# Fitting a nanobody to a carboxymuconolactone decarboxylase family protein

A binder at this site faced a mixed chemical problem. Aromatic rings and exposed backbone lay among charged side chains on a largely helical surface, so covering the greasy parts risked stripping water from polar groups without giving them new partners. The target was a carboxymuconolactone decarboxylase family protein from Actinomycetota, and the binder was a nanobody.

Target sequence: MARIELIDRKDGLAPGQARLFDWIVGSRGELVRPFQVLLHAPEQAEHIARLGHVVRFESGLDGADRELAILATGRAHGCDYVWDTHVDLARREGTSPEAIDHLDGEVGDLAPREAAILDMVGELCSVSSVSASTFARVESHLGTEGVVELSILVGYYTLLGYAMASFDACRTPSEE

Starting nanobody: EVQLVESGGGLVQAGGSLRLSCVASGIDISRQAFAWYRQPPGNERDWVATIASKYTMYADSVKGRFTVSRDNAKNTLYLQMNSLEPEDTATYYCWDIDTEIWGQGTLVTVSS

Every structure and binding outcome here came from computation, not experiment. Residues are numbered sequentially along each chain, not by an antibody scheme.

In the starting model, the nanobody used its second and third binding loops (CDR2 and CDR3) together with its framework. From the framework, Tyr37 hydrogen-bonded to the backbone of target Asp22 and Gly26, Trp47 rested on target Val25 and Gly29, and Glu44 paired with target Lys10. A script chose the changes, applying each set to the best design so far, called the parent. All changed residues belonged to the binder.

## Trial 1: Ala33Ser

Ala33, in CDR1, only grazed target His53. Giving it a hydroxyl was predicted to be harmless, with no real gain, and the parent was kept. Ser33 hydrogen-bonded to target His53 and Glu58, but binder Arg45 lost its backbone bond to target Lys10, so gains and losses may have cancelled.

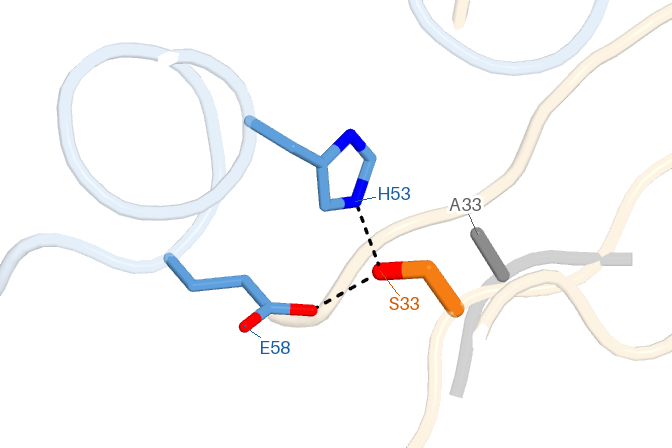
Ala33Ser, with the old side chain gray, the new one orange, and target His53 and Glu58 blue. Each close-up shows one of several predicted models, with close polar atoms joined by dashes; the text goes by what most predictions agree on, which may be fewer bonds.

## Trial 2: Thr50Asn, Tyr55Phe, Trp95Tyr, Asp98Gln

Thr50 hydrogen-bonded to the backbone of target Gly26, Tyr55 and Trp95 lay against target Phe57 and Trp23 respectively, and Asp98 brushed target Arg50. Together the changes were predicted to be very harmful. No reliable pose emerged, so contacts could not identify the cause.

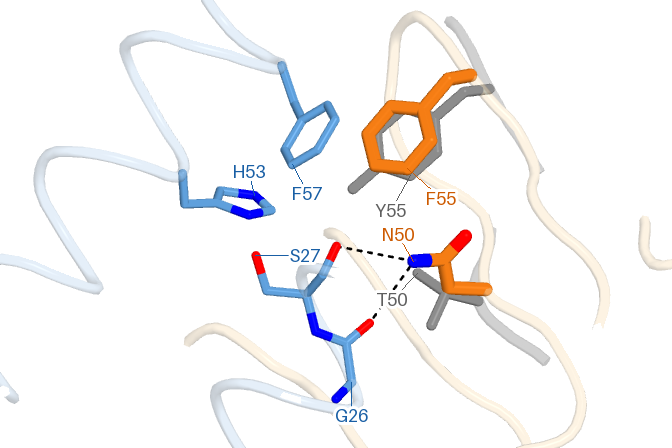
Tyr55Phe and Thr50Asn with target Gly26, Ser27, His53 and Phe57.

## Trial 3: Tyr55Gln, Met57Glu, Ile97Tyr, Asp98Tyr

Besides Tyr55 and Asp98, this set replaced Met57, which leaned on target Arg28 and Gly29, and Ile97, which nestled against target Trp23, Ser27 and His53. It was predicted to be severely harmful. The binder could not be placed with confidence, perhaps because three packing side chains changed at once.

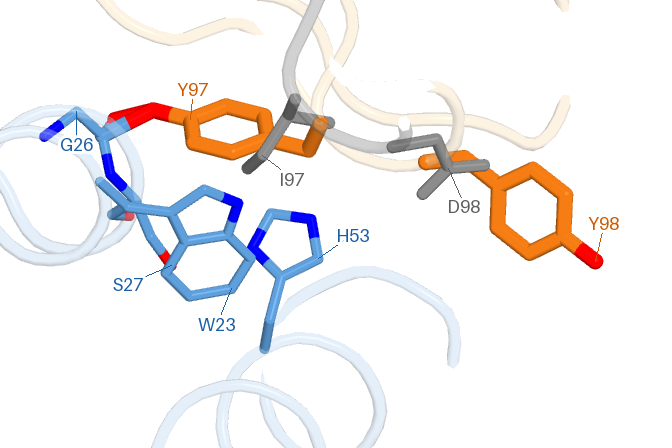
Ile97Tyr and Asp98Tyr with target Trp23, Gly26, Ser27 and His53.

## Trial 4: Ala33Pro, Thr50Tyr, Tyr55Ile, Glu100Arg

Ala33, Thr50 and Tyr55 faced target His53, Gly26 and Phe57, while Glu100 formed salt bridges with target Arg19 and Arg50. The predicted effect was strongly harmful, and the pose was uncertain. Arginine beside two target arginines could have been repelled, although the rigid proline or bulky tyrosine might also have interfered.

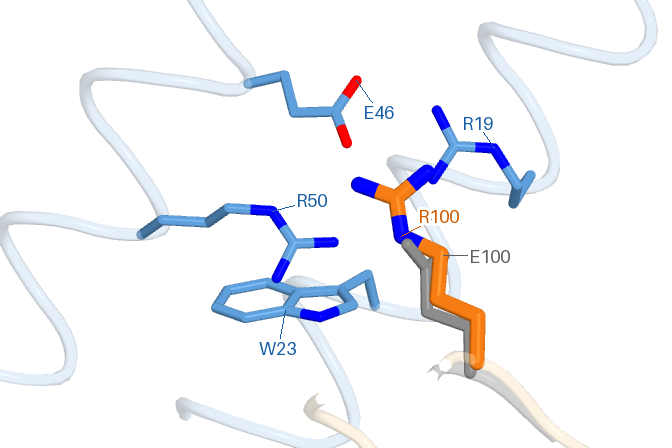
Glu100Arg laid onto the parent's pose, with target Arg19, Trp23, Glu46 and Arg50.

## Trial 5: Lys54Asn, Tyr55Leu, Met57His, Ile97Asn

Lys54, hydrogen-bonded to the backbone of target Ser59, changed along with the packing residues Tyr55, Met57 and Ile97. This combination was predicted to be very harmful, leaving the starting design as parent. No dependable pose resulted, and a polar asparagine against the ring of target Trp23 was only one possible cause.

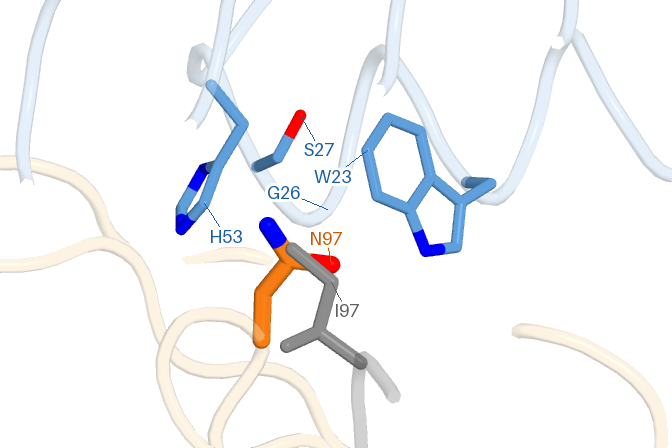
Ile97Asn with target Trp23, Gly26, Ser27 and His53.

## Trial 6: Ala52Val, Ile97Leu

Ala52, in CDR2, had no lasting target contact, whereas Ile97, in CDR3, both touched target Trp23 and bonded to it through the binder's backbone. The pair was predicted to be helpful, and both changes were carried forward.

Val52 reached target His53 and Phe57, while Leu97 kept the contacts of isoleucine. Valine's two extra methyl groups plausibly filled space beside the rings, though neither change was tested alone.

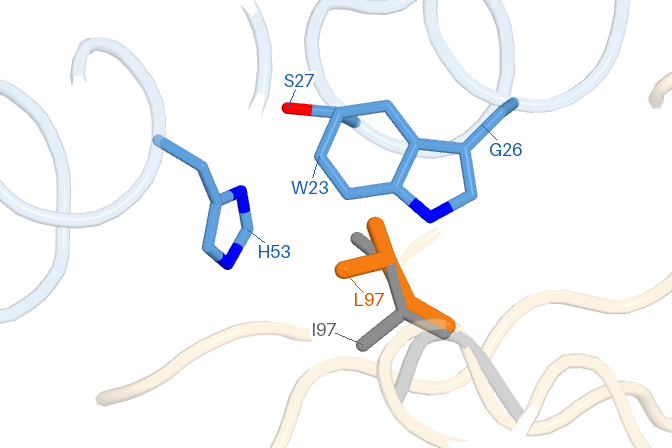
Ile97Leu with target Trp23, Gly26, Ser27 and His53.

## Trial 7: Met57Asn, Glu100Asp

In the new parent, Met57 lay against target Arg28 and Phe57, and Glu100 still bridged target Arg19 and Arg50. Shortening both was predicted to be harmless but no better, so neither change was kept. Both new residues made only glancing contact. Added packing by binder Tyr37, Trp47 and Trp95 may have compensated.

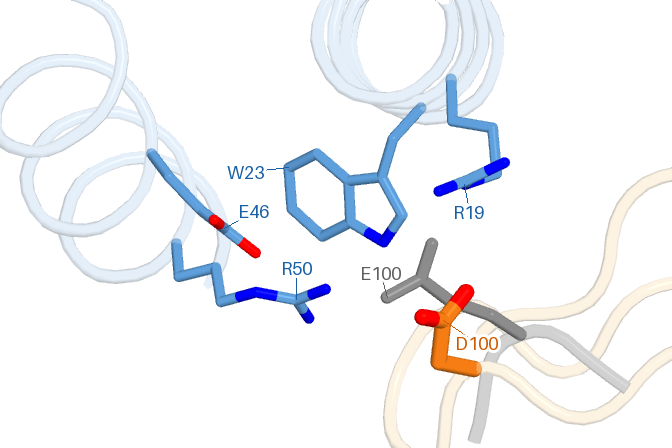
Glu100Asp with target Arg19, Trp23, Glu46 and Arg50.

## Trial 8: Arg31Lys, Val52Ala, Leu97Val, Asp98Thr

Arg31 and Asp98 skimmed target Glu58 and Arg50, while Val52 and Leu97 between them covered target Trp23, Ser27, His53 and Phe57. These changes were predicted to be highly harmful.

Ala52 lost both ring contacts, Val97 retained only target Trp23, and binder Tyr55 lost the hydrogen bonds it had been making to target Arg66 and Glu93. The smaller side chains probably left the aromatic patch underfilled, although the other changes could have contributed.

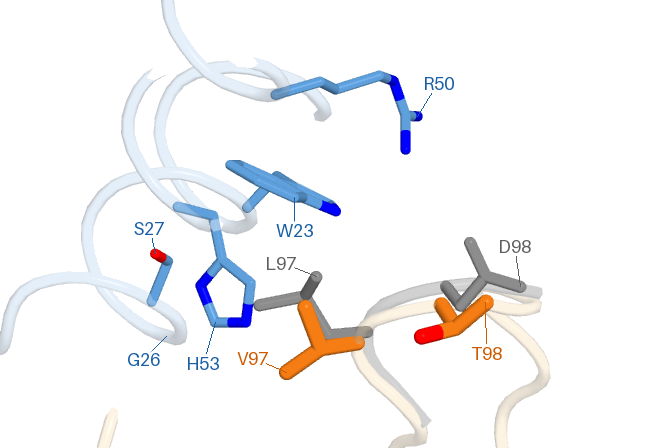
Leu97Val and Asp98Thr with target Trp23, Ser27, Arg50 and His53.

## Trial 9: Ser53Tyr, Tyr55Gly

Ser53 grazed target Phe57, while Tyr55 covered that ring and bonded to target Arg66 and Glu93. The exchange was predicted to be harmless, and the parent stayed. Gly55 made no stable contact and Tyr53 scarcely reached the target, so the contacts did not explain this tolerance. Tyr55 may have contributed less than its appearance suggested.

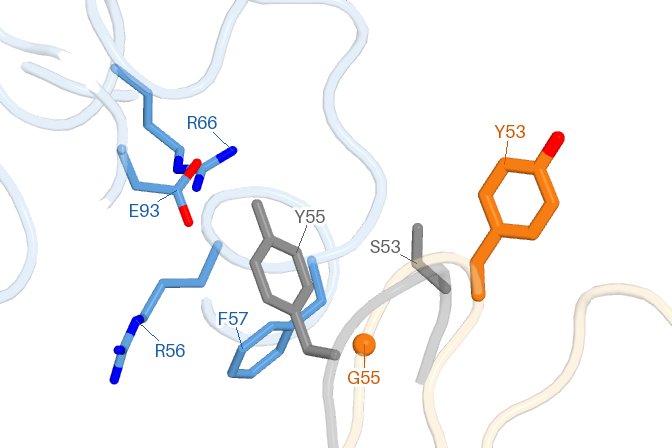
Tyr55Gly and Ser53Tyr with target Arg56, Phe57, Arg66 and Glu93.

## Trial 10: Ser53Thr, Leu97Glu

Ser53 sat at the edge of target Phe57, and Leu97 pressed against target Trp23, Ser27 and His53. A very harmful effect was predicted, with no trustworthy pose. Glutamate was the likelier cause, since burying a carboxylate without a partner costs it favorable contact with water.

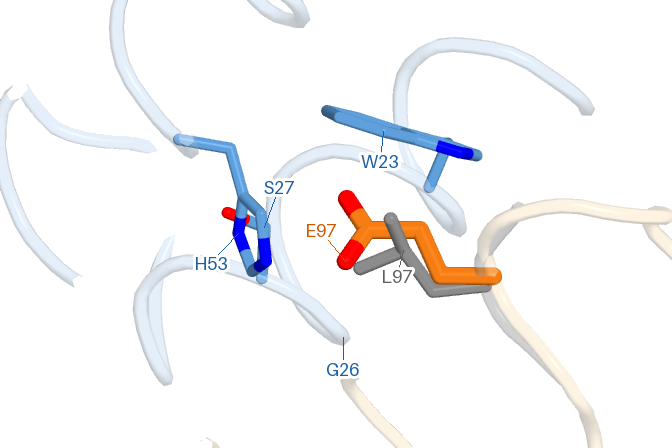
Leu97Glu laid onto the parent's pose, with target Trp23, Gly26, Ser27 and His53.

## Trial 11: Arg31Phe, Thr50Asp

Arg31 lightly touched target Glu58, and Thr50 fitted against target Gly26, bonding to its backbone. Replacing both was predicted to be severely harmful. The pose was unresolved, but charged aspartate cannot donate a hydrogen bond as threonine does and may have suited that backbone poorly. Phenylalanine's share remained unknown.

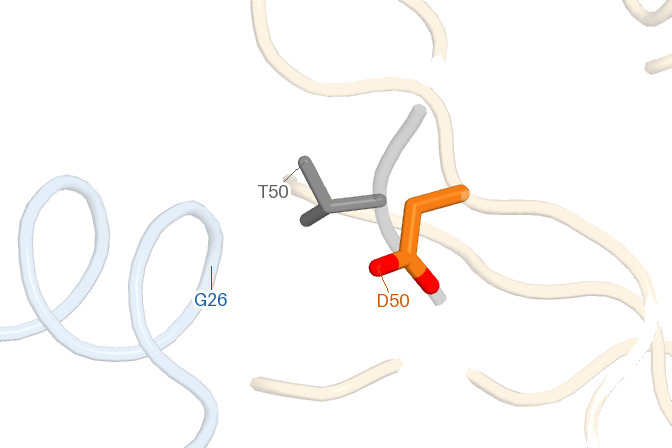
Thr50Asp with target Gly26.

## Trial 12: Glu100Asp

Glu100 paired with target Arg19 and Arg50 and touched target Trp23, but also sat near the like charge of target Glu46. Removing one methylene group was predicted to be helpful, and Asp100 joined the parent.

It kept the Arg19 salt bridge, added a backbone hydrogen bond there and no longer lay close to Glu46, while binder Trp95 gained contact with target Asp22. Less repulsion and adjusted packing may have outweighed the lost Arg50 bridge. By comparison, Met57Asn had apparently offset this benefit in trial 7.

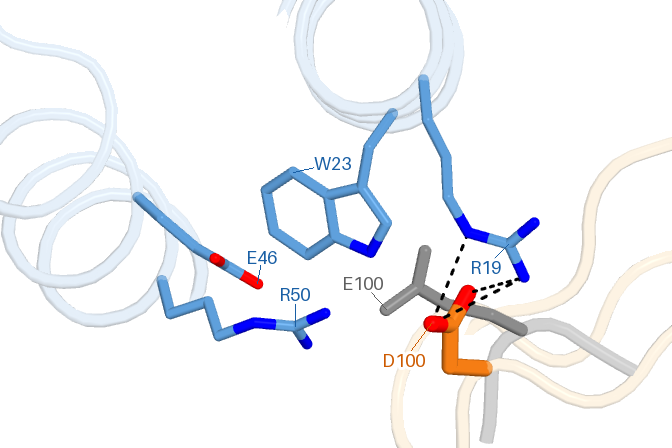
Glu100Asp with target Arg19, Trp23, Glu46 and Arg50.

## Trial 13: Val52Tyr, Tyr55Arg, Met57His, Leu97Glu

Val52, Tyr55 and Met57 all touched target Phe57, and Leu97 rested on target Trp23 and Gly26. The set was predicted to be strongly harmful. The binder adopted a different pose, with Tyr52 near target Asp65 and Glu97 paired with target Arg113. These new contacts probably reflected a poor fit at the original site.

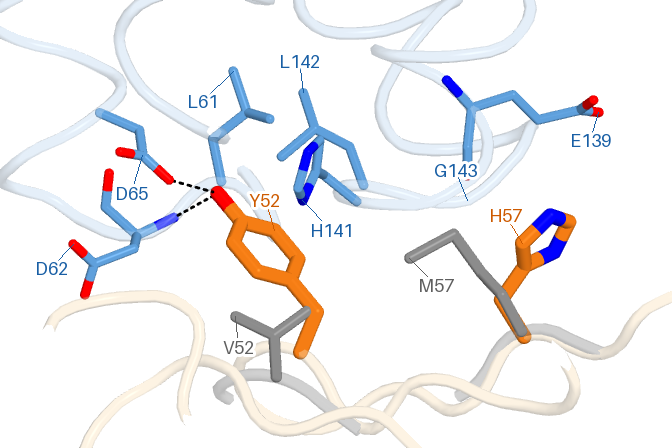
Val52Tyr and Met57His, with the parent laid onto the new pose near target Leu61, Asp65, Glu139 and Gly143.

## Trial 14: Ile29Val, Ala33Ser, Phe34Leu, Thr56Glu

Ala33 brushed target His53 and Glu58, while Ile29, Phe34 and Thr56 had no persistent target contact. This group was predicted to be helpful, and all four changes were kept.

Only Ser33 engaged the target directly, hydrogen-bonding to His53 and Glu58. Elsewhere, binder Trp95 gained contact with target Arg19. Because Ala33Ser alone had been neutral in trial 1, the gain may have depended on the newer parent or on its companions reshaping the loops.

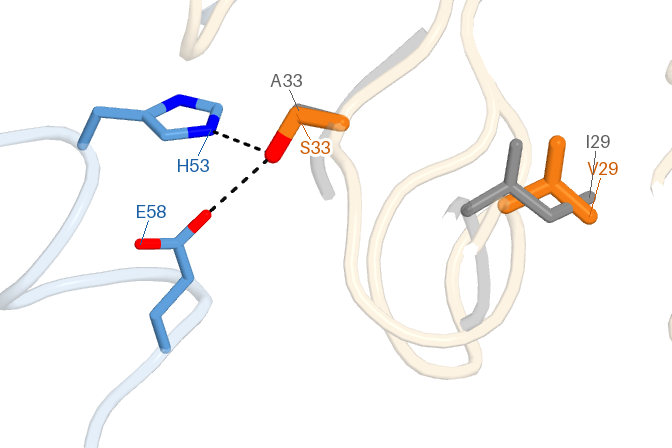
Ala33Ser and Ile29Val with target His53 and Glu58.

## Trial 15: Ser33Tyr, Trp95Phe

Ser33 bonded to target His53 and Glu58, and Trp95 spanned target Arg19, Asp22 and Trp23. The prediction for this pair was very harmful. Tyr33 reached target Phe57 but gave up serine's hydrogen bonds, while Phe95 covered only target Trp23. Either extra bulk at 33 or the smaller ring at 95 could have been responsible.

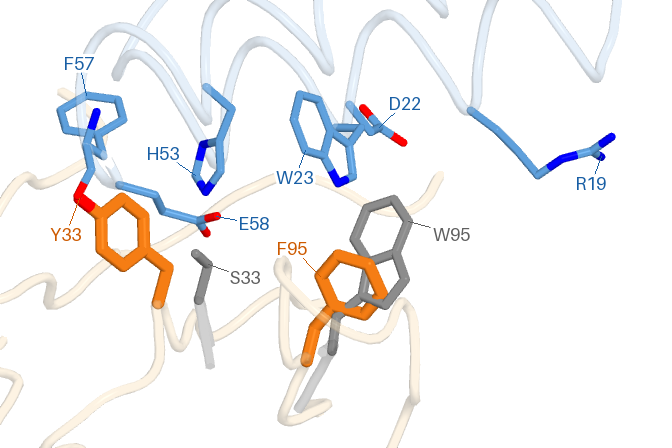
Ser33Tyr and Trp95Phe with target Arg19, Asp22, Trp23, His53, Phe57 and Glu58.

## Trial 16: Ser53Ile, Tyr55Lys, Trp95Tyr, Asp100Ser

Ser53 and Tyr55 bordered target Phe57, Trp95 covered the helix around target Trp23, and Asp100 paired with target Arg19. Changing them was predicted to be harmful. Ile53 and Lys55 made little or no contact, Tyr95 touched only target Trp23, and Ser100 traded the salt bridge for a hydrogen bond to target Arg50. Several losses probably added up.

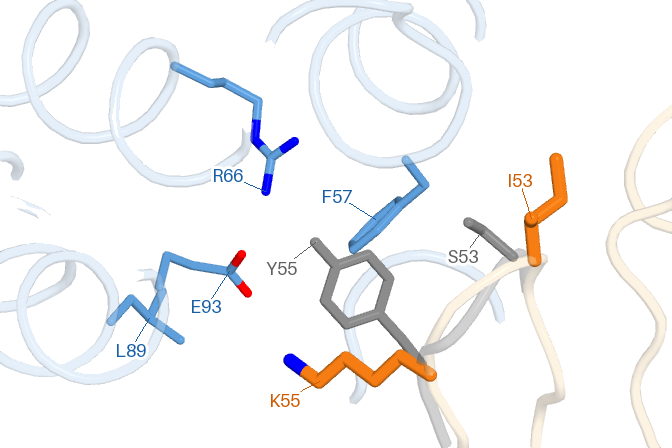
Tyr55Lys and Ser53Ile with target Phe57, Arg66, Leu89 and Glu93.

## Trial 17: Val52Ala, Trp95Lys

Val52 sat against target His53 and Phe57, and Trp95 against target Arg19, Asp22 and Trp23. Their replacement was predicted to be highly harmful. Ala52 fell out of contact and Lys95 hardly reached Trp23, suggesting that packing had suffered at both aromatic patches.

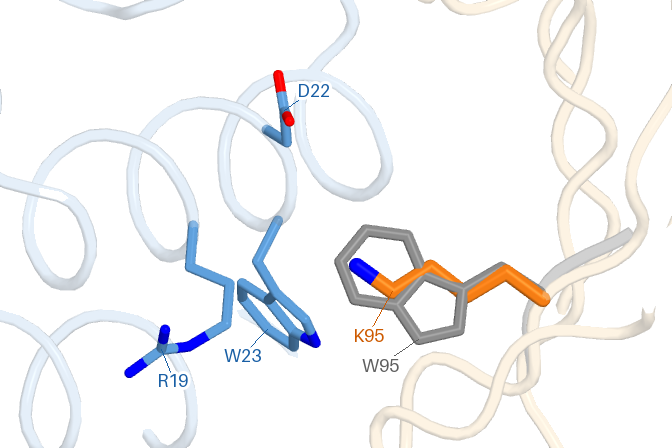
Trp95Lys with target Arg19, Asp22 and Trp23.

## The final design and what the target favors

The design from trial 14 was the best overall and was predicted to bind far better than the start. It carried Ile29Val, Ala33Ser, Phe34Leu, Ala52Val, Thr56Glu, Ile97Leu and Glu100Asp.

Final nanobody: EVQLVESGGGLVQAGGSLRLSCVASGIDVSRQSLAWYRQPPGNERDWVATIVSKYEMYADSVKGRFTVSRDNAKNTLYLQMNSLEPEDTATYYCWDLDTDIWGQGTLVTVSS

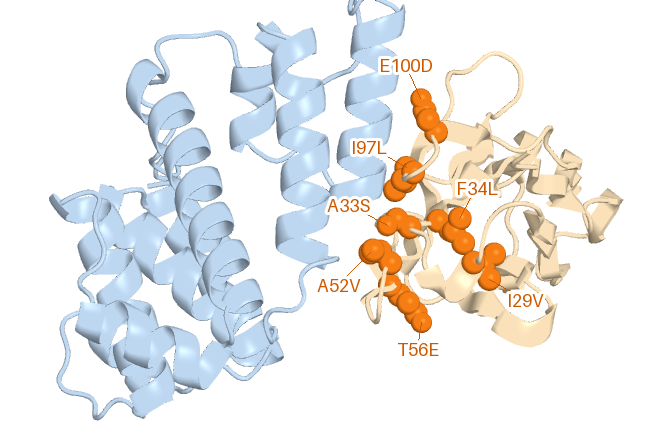
The final complex, with the target pale blue, the binder pale orange and the changed side chains as orange spheres.

The predictions favored well-fitted nonpolar cover for the target's rings: binder Trp95 and Leu97 on target Trp23, and binder Val52 on target His53 and Phe57. Around these they favored short polar side chains, with Thr50 at the backbone of target Gly26, Ser33 at target His53 and Glu58, and Asp100 at target Arg19. Only Glu100Asp improved a parent in isolation. Binder Met57 seemed worth keeping, whereas Tyr55 was replaceable in one setting. Framework Tyr37, Glu44, Arg45 and Trp47 also made contacts but were never varied.

The predictions disfavored designs with alanine at binder position 52, smaller residues at 95, polar or charged residues at 97, arginine at 100, or a replacement for Thr50. Each warning came from combined changes, so none establishes the cost of a single residue.